# Designing a minibinder for a bacterial GNAT family N-acetyltransferase

Target acetyltransferase: MAELSPLRERVVAPRALPMPVSDDEVTWRPATAADAQAIFDCARAIDAAEHPHYVTTREEIEEELGHSYVDLEHDSLIAVDPDGHALAYGLAILGPSQDTLVRSILTGGVRPSARGRHLGRAVLAWQEARALQQFAGSDKRLPGWMIVWTFERAEATIRLAHRAGFRIARYFLELRRDLSKPVIPQQLAGFDIVPFDASRSEAVRLARNDAFRDHWGSQPTTEENWNDMVARSTFRPDLSFLAIAPDGRIAGFVLSEVNEEDFEPQGFSSAYIDLVGVPRAFRRRGVAPALLTRTLEAIAAAGLEMAVLDVDAESPTGALGLYTHLGFAEANRSLQLNKEF

Starting binder: RRHYHENPGSWLWQFIEYLDYIGLGDLDYAEKLFKEKLESQKEFHDKYGLDFEERLEQIEKELEQELEDSDDPKMQEAFRIMLEEVEKMLERRR

Predicted starting complex, target first:
């Protein structure tokens, strides 16, 4: 393949990016950290309408607004009503890791009660313009992706993105493992399986970056993003496991969290498995099945009804694979839409 | 959000780990399953407007790496069979 020109040469960006036009019912401005509660309330209203099985936490909103690589003044907008409630919000988040891609992740949405007022179109158009500015400032000789992620049932969002030139790039499946059915432990010779321990956190981050280096769309996770994940109040080191090779290397990992706010809307208790990985050097030695079954046993012993994870989409019919063999079944779909440069 | 956790959940990873886990067994059956998975993946990509040729090229590279890394003659033969099928599908699209 011929080497790409710098990304700044493959995009055209506006020099100025004013806020959308405000009126007496809607004020548009950049978001600040002080908007965390208003954004959280908006995000929860969206969750309840579109994906009641998965709810946003206040902690996640605070993290998103507070990342060192997010310039809220220039990378965000919020639409507020006269009472200060968020009707819509959006961020264009330029990803800090740019090893194989330059990604601008367009997060946000429109409060359901405020839909039908063109707010979603205004948010997305603004975010695209900002992402173009971010790309126009990049000398990377890499593809540029604008990314929208949403649930399959969010048809209006999908149509809006398609009209803006986004195309579906990947589907993901939410898989659930019913823990009322027995877990058959898998023996693992030659490795020690131990709970996640904070003293090994950096080694696990490096193992994750190694395991995922060729995964579609993946970039290395930074220390900031990693430390946020393992410091979350929902993170469960007691439901997270490592495979340790004889020489002390991390041969595999399964990291899990529990968000109790999911339980009522989804109708069951659960742990969410955030990461499953096996560095290439340790693949095809039984590490993943052993780690997964140990994790499932721990989640069941904690009294939780389900284990949940997301994977790249496959055809739902006739599929055999590791997760389905271990008793996971498809529950929901989500998708990534890209605009590529 | 959780969808940015790049779980190794692609069907290819699951399929390879599954074959290794069950000990491969019957090569003809493994080939049949792989062909079914490729056709299913093609239908999925076509339905949603995804670039299946690009996906096949990614699969080809991954299988080449798996073949290079393998010391197990049975798994090596399985990867060669899978590569042959991927190469046939790439040739048909050209």
């Amino acid at each position: 393949m011929a080497e790409l020109s710098p990304l700044r040469e493959r995009v055209v960006a506006p020099r100025a990016l004013p806020m959308p036009v405000s009126d007496d019912e809607v004020t548009w401005r950049p978001a600040t950290a002080a908007d965390a509660q208003a954004i959280f309330d908006c995000a929860r209203a969206i969750d309840a309408a579109e994906h009641p099985h998965y709810v946003t936490t206040r902690e996640e909103i605070e993290e998103e607004l507070g990342h060192s690589y997010v310039d809220l003044e220039h990378d965000s907008l919020i639409a507020v009503d006269p009472d200060g409630h968020a009707l819509a919000y959006g961020l264009a988040i330029l990803g800090p890791s740019q090893d194989t891609l330059v990604r601008s992740i367009l997060t946000g949405g429109v409060r359901p009660s405020a839909r039908g007022r063109h707010l979603g179109r205004a948010v997305l158009a603004w975010q695209e313009a900002r992402a173009l500015q971010q790309f126009a400032g990049s000398d990377k000789r890499l593809p540029g992706w604008m990314i929208v992620w949403t649930f399959e049932r969010a048809e209006a969002t999908i149509r809006l993105a398609h009209r803006a030139g986004f195309r579906i790039a990947r589907y993901f499946l939410e898989l659930r493992r019913d823990l009322s059915k027995p877990v058959i432990p898998q023996q693992l010779a030659g490795f020690d399986i131990v709970p996640f321990d904070a003293s090994r956190s950096e080694a696990v981050r490096l193992a994750r970056n190694d395991a995922f280096r060729d995964h579609w769309g993946s970039q290395p996770t930074t220390e900031e993003n990693w430390n946020d994940m393992v410091a979350r109040s929902t993170f469960r080191p007691d439901l997270s496991f490592l495979a340790i090779a004889p020489d002390g290397r991390i041969a595999g990992f399964v990291l899990s969290e529990v968000n109790e706010e999911d339980f009522e809307p989804q109708g069951f208790s659960s742990a969410y498995i955030d990461l499953v990985g096996v560095p290439r050097a340790f693949r095809r030695r039984g590490v993943a099945p052993a780690l997964l079954t140990r994790t499932l046993e721990a989640i069941a012993a904690a009294g939780l009804e389900m284990a949940v994870l997301d994977v790249d989409a496959e055809s739902p019919t006739g599929a055999l694979g590791l997760y389905t063999h271990l008793g996971f079944a498809e529950a929901n779909r989500s998708l990534q839409l890209n605009k590529e440069f | 959000r959780r969808h940015y956790h790049e779980n190794p959940g692609s069907w290819l990873w699951q399929f390879i780990e599954y074959l290794d886990y069950i000990g491969l067994g019957d090569l003809d059956y493994a080939e049949k399953l792989f062909k079914e998975k490729l056709e299913s993946q093609k239908e999925f990509h076509d339905k949603y407007g995804l670039d299946f040729e690009e996906r096949l090229e990614q699969i080809e590279k991954e299988l080449e790496q798996e073949l290079e890394d393998s010391d197990d003659p049975k798994m090596q033969e399985a990867f060669r069979i899978m590569l042959e099928e991927v190469e046939k599908m790439l040739e048909r699209r050209r």

The binder's N-terminal loop lies across target strands bearing Ile105, Trp149 and Val276. Its first helix meets the target around Leu322, its second around Glu314 and Ile168, and its third faces target Arg280 and Arg284. All structures and outcomes here are computed predictions, and none comes from an experiment.

Each mutant is compared with its parent, the best design so far, and only a superior mutant passes on its replacements.

## The loop and the first two helices

Binder Arg2 touches target Tyr54 and Tyr272 and pairs with Asp262, while binder His3 rests on target Trp149. What do Arg2Phe and His3Leu do together?

The score is about unchanged. Phe2 meets target Thr107 and Leu3 stays on Trp149, so new packing may offset the lost salt bridge.

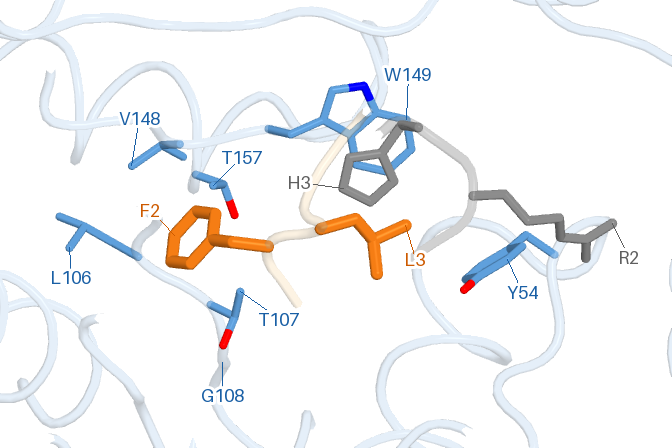
Arg2Phe and His3Leu, with the old binder overlaid on the new pose, old side chains gray, new ones orange, and target residues including Thr107 and Trp149 blue. These views use one predicted model apiece and draw its polar contacts as dashes; the text goes by what most predictions agree on, which may be fewer bonds.

In helix 1, Gln14 touches target Gly321 and Tyr323 and shares a backbone hydrogen bond with Leu322. How does Gln14Trp fare?

It is inferior by the score. The tryptophan cannot be placed reliably, so crowding by its large ring is only a guess.

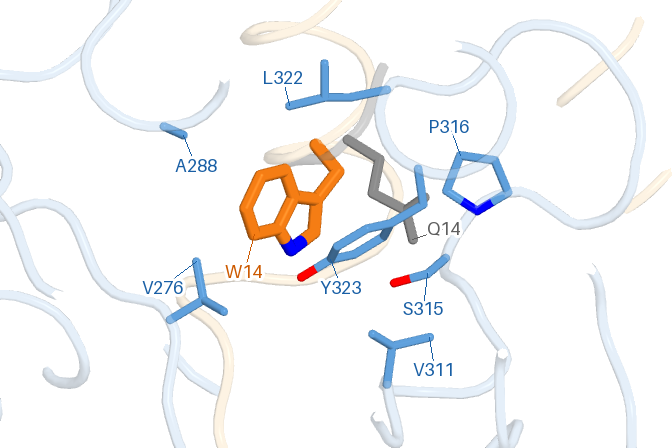
Gln14Trp near target Leu322 and Tyr323.

Tyr48 in helix 2 lies against target Ile168 and Tyr171. What follows from Tyr48Asn?

This mutant is superior by the score and becomes the parent. Asn48 only grazes Ile168, but binder Glu6 and Gln41 gain hydrogen bonds to target Ser218 and Glu314, respectively. Removing the ring may let the binder settle differently.

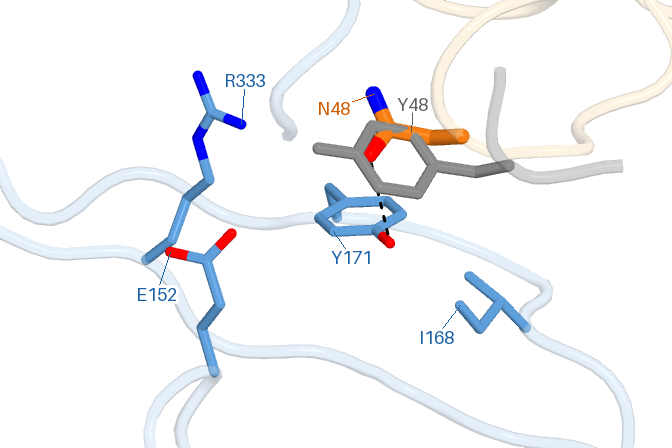
Tyr48Asn near target Ile168 and Tyr171.

The loop's His5 has no lasting contact with the target. Does His5Asp matter?

Yes: superior by the score, it is carried forward. Asp5 brushes target Arg103 and Arg208, and binder Gln41 gains a hydrogen bond to target Ser315. A negative charge plausibly suits those arginines.

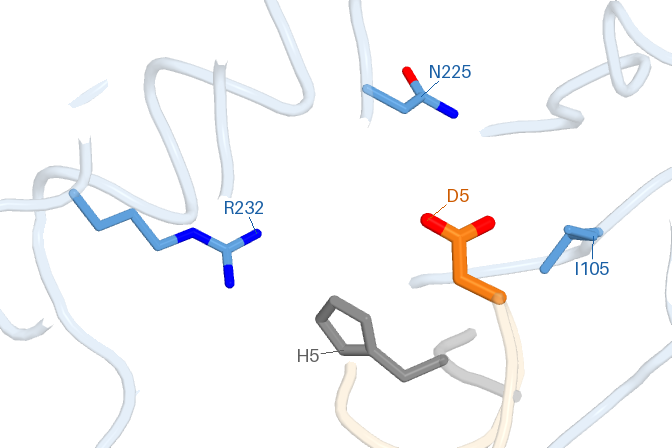
His5Asp with target Ile105, Asn225 and Arg232.

Binder Tyr4 contacts target Ile105, Thr107 and Trp149. What happens with Tyr4Pro?

Mutant and parent score about alike, so tyrosine stays. Pro4 touches target Phe172, while binder Arg2 gains salt bridges to target Glu174 and Asp310, perhaps compensating for the missing aromatic ring.

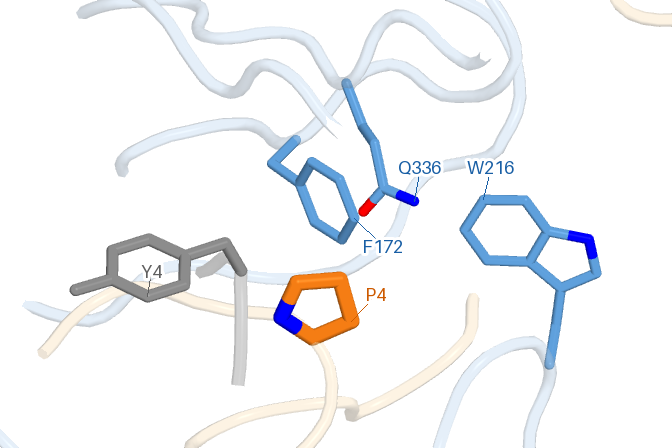
Tyr4Pro near target Phe172, with the old binder overlaid on the new pose.

Binder His3 touches target Trp149, and binder Gln41 hydrogen-bonds to target Glu314 and Ser315. What comes of combining His3Ile and Gln41Asn?

The pair is superior by the score, and both are kept. Ile3 reaches target Trp149, Phe172 and Asp310, while the shorter Asn41 retains both its partners. A branched hydrocarbon may suit the aromatic patch, but neither replacement can be credited alone.

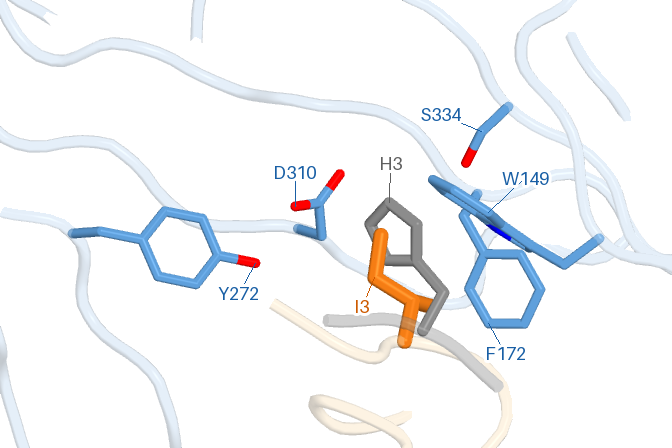
His3Ile among target Trp149, Phe172 and Asp310.

## Around target Arg284 and along the strands

Met75 in helix 4 only skims target Arg284. How does Met75Phe compare?

By the score it is inferior. Phe75 makes the same marginal contact, while binder Gln14 and Tyr21 lose hydrogen bonds to target Leu320 and Gln186, respectively. The ring may disturb helix 1 indirectly.

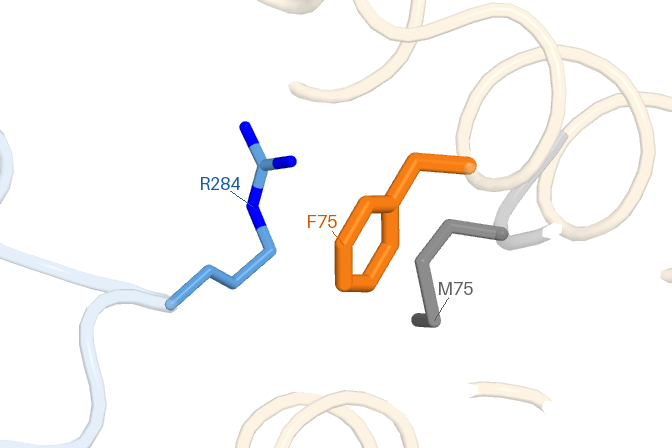
Met75Phe beside target Arg284.

The loop's Pro8 sits against target Phe172, Asp310 and Val311. What does Pro8Ser bring?

It proves superior by the score and joins the parent. Ser8 contacts target Val276, Leu309 and Tyr323, and its backbone hydrogen-bonds to Asp310 and Tyr323. Binder Asn7 gains a backbone bond to target Asp274. Unlike proline, serine has a backbone NH and turns freely, which probably helps the loop pair with the strands.

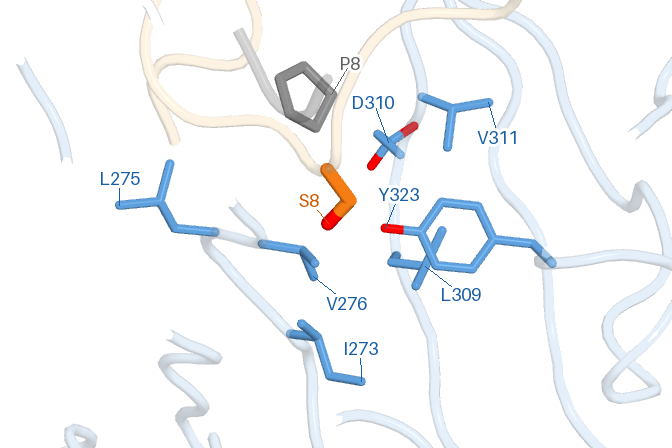
Pro8Ser among target Val276, Leu309, Asp310 and Tyr323.

In this parent, Tyr4 touches target Ile105. What does Tyr4Pro do now?

The mutant is far inferior by the score. Pro4 meets target Trp149, Phe172 and Asp310, binder Ile3 loses its contact with Asp310, and binder Asn7 loses its backbone bond to target Asp274. Since proline was tolerated earlier, its cost appears to depend on the rest of the binder.

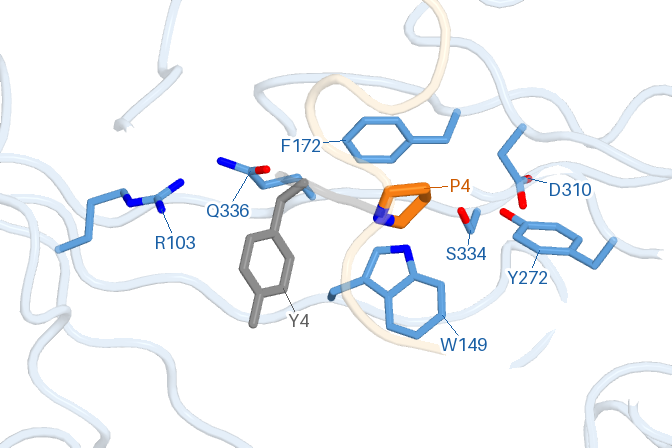
Tyr4Pro with target Trp149, Phe172 and Asp310.

Asp20 in helix 1 leans on target Arg284. Does Asp20His change anything?

The score hardly moves, and aspartate remains. His20 touches the same arginine, suggesting that this contact needs no negative charge.

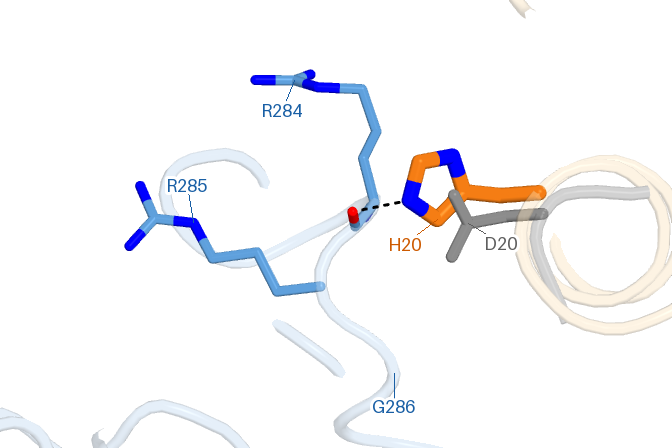
Asp20His beside target Arg284, Arg285 and Gly286.

Binder Glu6 touches target Leu275, and binder Gly9 shares a backbone hydrogen bond with target Asp312. How do Glu6Asp and Gly9Pro fare together?

They are inferior by the score. Asp6 gains a salt bridge to target Arg103, and Pro9 keeps the backbone bond while touching target Tyr323. However, binder Asn7 loses its bond to target Asp274, and binder Ser8 leaves target Val276 and Leu309. Either replacement could be unseating the loop.

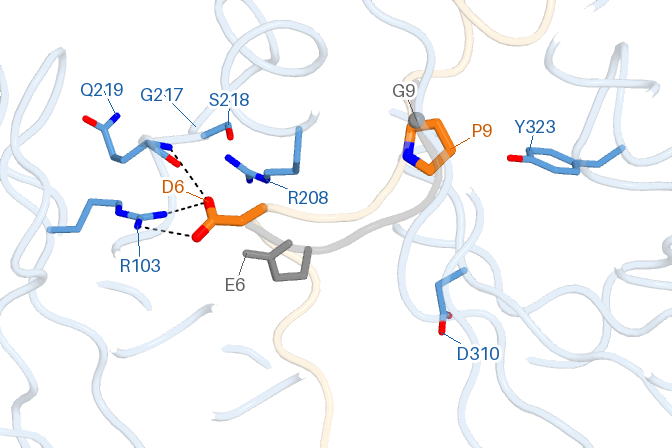
Glu6Asp and Gly9Pro near target Arg103, Arg208 and Tyr323, with the old binder overlaid on the new pose.

## The second and third helices

Binder Ser40 hydrogen-bonds to target Ser315 and Thr317. What is the effect of Ser40Ala?

The result is roughly a tie, leaving serine in place. Ala40 loses both bonds but rests on Thr317, so the hydroxyl seems dispensable.

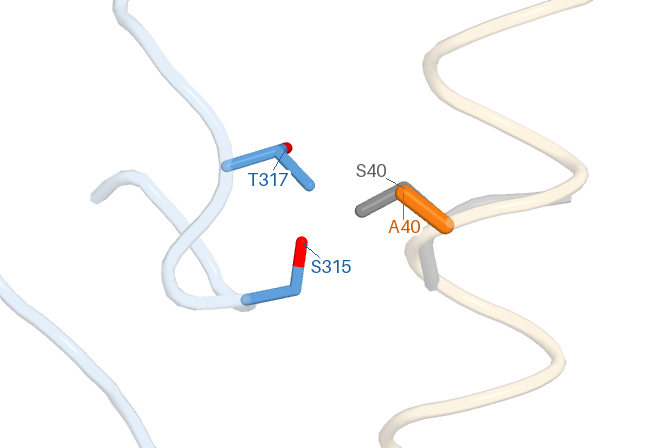
Ser40Ala beside target Ser315 and Thr317.

Binder Lys37 hydrogen-bonds to target Ser315 and the backbones of Ala313 and Thr317. Where does Lys37Arg stand?

Although the charge is preserved, it is inferior by the score. Arg37 bonds to the backbones of target Ala313 and Ala319, abandoning Ser315 and Thr317. Lysine's compact tip may fit this target loop better than a broad guanidinium group.

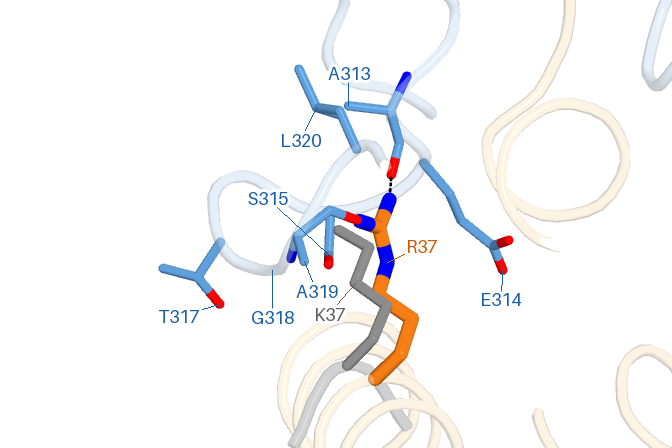
Lys37Arg with target Ala313, Ser315, Thr317 and Ala319.

Glu66 in helix 3 forms salt bridges with target Arg280 and Arg284. What results from Glu66Tyr?

It scores about level with the parent and is set aside. Tyr66 lies against target Arg283 and Arg284 and hydrogen-bonds to the former. These contacts may balance the lost salt bridges, including one from binder Glu62 to target Arg280.

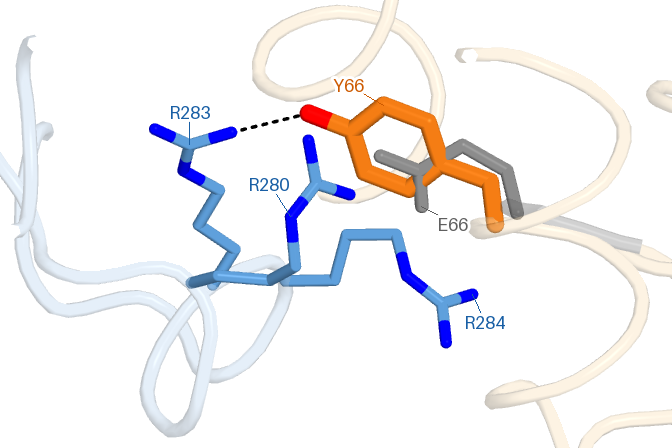
Glu66Tyr among target Arg280, Arg283 and Arg284.

## The loop and the surface around target Tyr323

Binder Ser8 touches target Val276, Leu309 and Tyr323 and pairs with the backbone of Asp310. How does Ser8Lys perform?

Lysine is inferior by the score. It hydrogen-bonds to target Tyr272, Asp274 and Asp310, but binder Asn7 and Gly9 lose their backbone bonds to target Asp274 and Asp312. Accommodating the long side chain probably pulls the loop out of alignment.

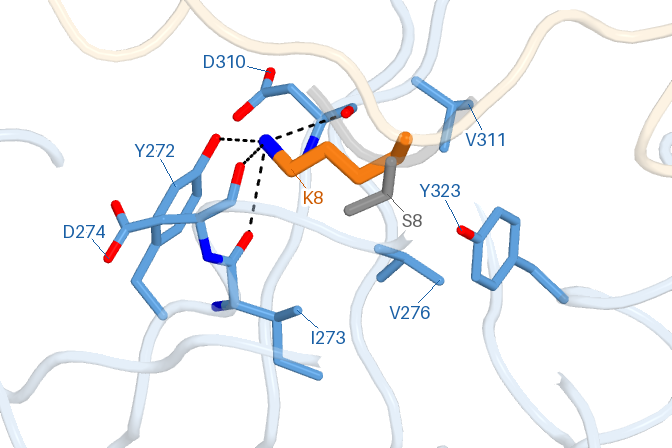
Ser8Lys with target Tyr272, Asp274 and Asp310.

Binder Tyr4 rests on target Ile105, while binder Gln14 touches target Tyr323 and bonds to the Leu322 backbone. What happens when Tyr4Pro comes with Gln14Asp?

The pair roughly matches the parent by the score, and neither is kept. Pro4 again meets target Trp149, Phe172 and Asp310, and binder Asn7 again loses its backbone bond. Asp14 adds hydrogen bonds to the backbones of target Leu322 and Tyr323. Because Tyr4Pro alone is far inferior in this same parent, Gln14Asp appears to compensate, perhaps through those bonds. It is untested without the proline.

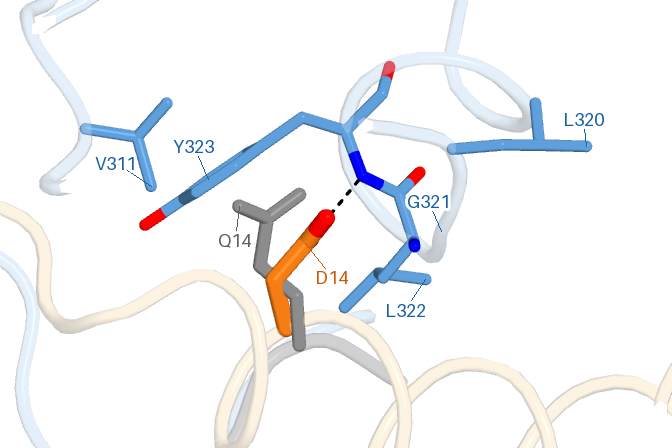
Gln14Asp near target Gly321, Leu322 and Tyr323.

Binder Ile3 contacts target Trp149, Phe172 and Asp310. What does Ile3Asn do?

It makes little difference to the score, so isoleucine stays. Asn3 gives up Trp149, keeps the other contacts and hydrogen-bonds to target Ser334. A polar bond can apparently substitute for some hydrophobic packing.

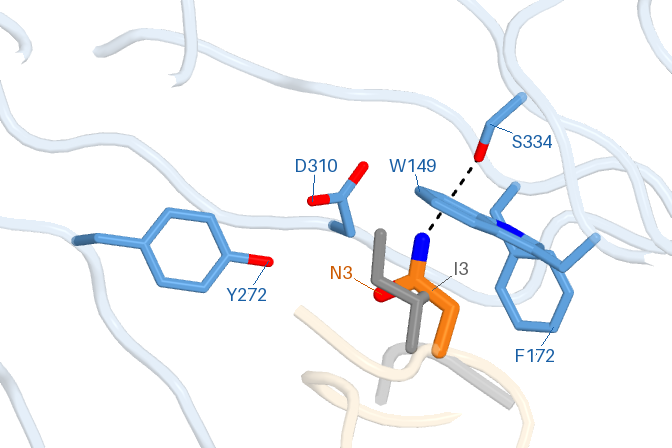
Ile3Asn with target Trp149, Phe172, Asp310 and Ser334.

## The whole interface

The best design carries His3Ile, His5Asp, Pro8Ser, Gln41Asn and Tyr48Asn. It is far superior to the start by the score, and its interface is predicted with confidence.

Its sequence: RRIYDENSGSWLWQFIEYLDYIGLGDLDYAEKLFKEKLESNKEFHDKNGLDFEERLEQIEKELEQELEDSDDPKMQEAFRIMLEEVEKMLERRR

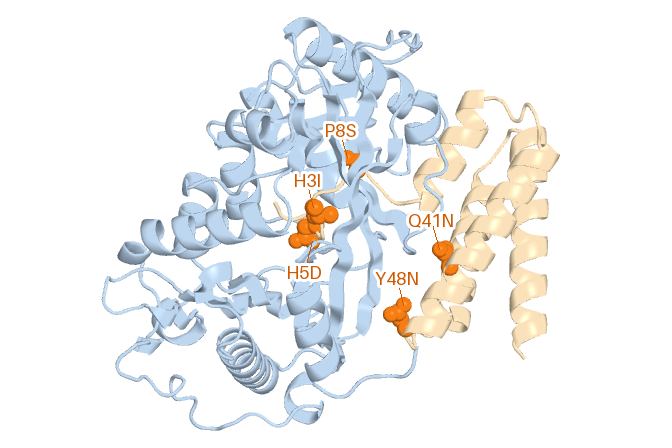
The final complex, with the target pale blue, the binder pale orange and side chains that differ from the start as orange spheres.

The predictions favor a binder loop whose backbone at positions 7 to 9 pairs with target Asp274, Asp310 and Asp312, with a small serine at 8 and an aspartate at 5 facing target Arg103. In helix 2, they favor lysine at 37 and asparagine over tyrosine at 48, with an amide at 41 bonding to target Glu314 and Ser315. The binder's aromatic Trp13, Tyr18, Tyr21 and Phe44 supply broad modelled packing, though no mutant tests them. Binder positions 3, 20, 40 and 66 tolerate the alternatives tried.

The predictions disfavor tryptophan at binder position 14, phenylalanine at 75, arginine at 37, lysine at 8, and Glu6Asp combined with Gly9Pro. Once the loop is paired with the target's strands, they strongly disfavor introducing proline at 4 on its own.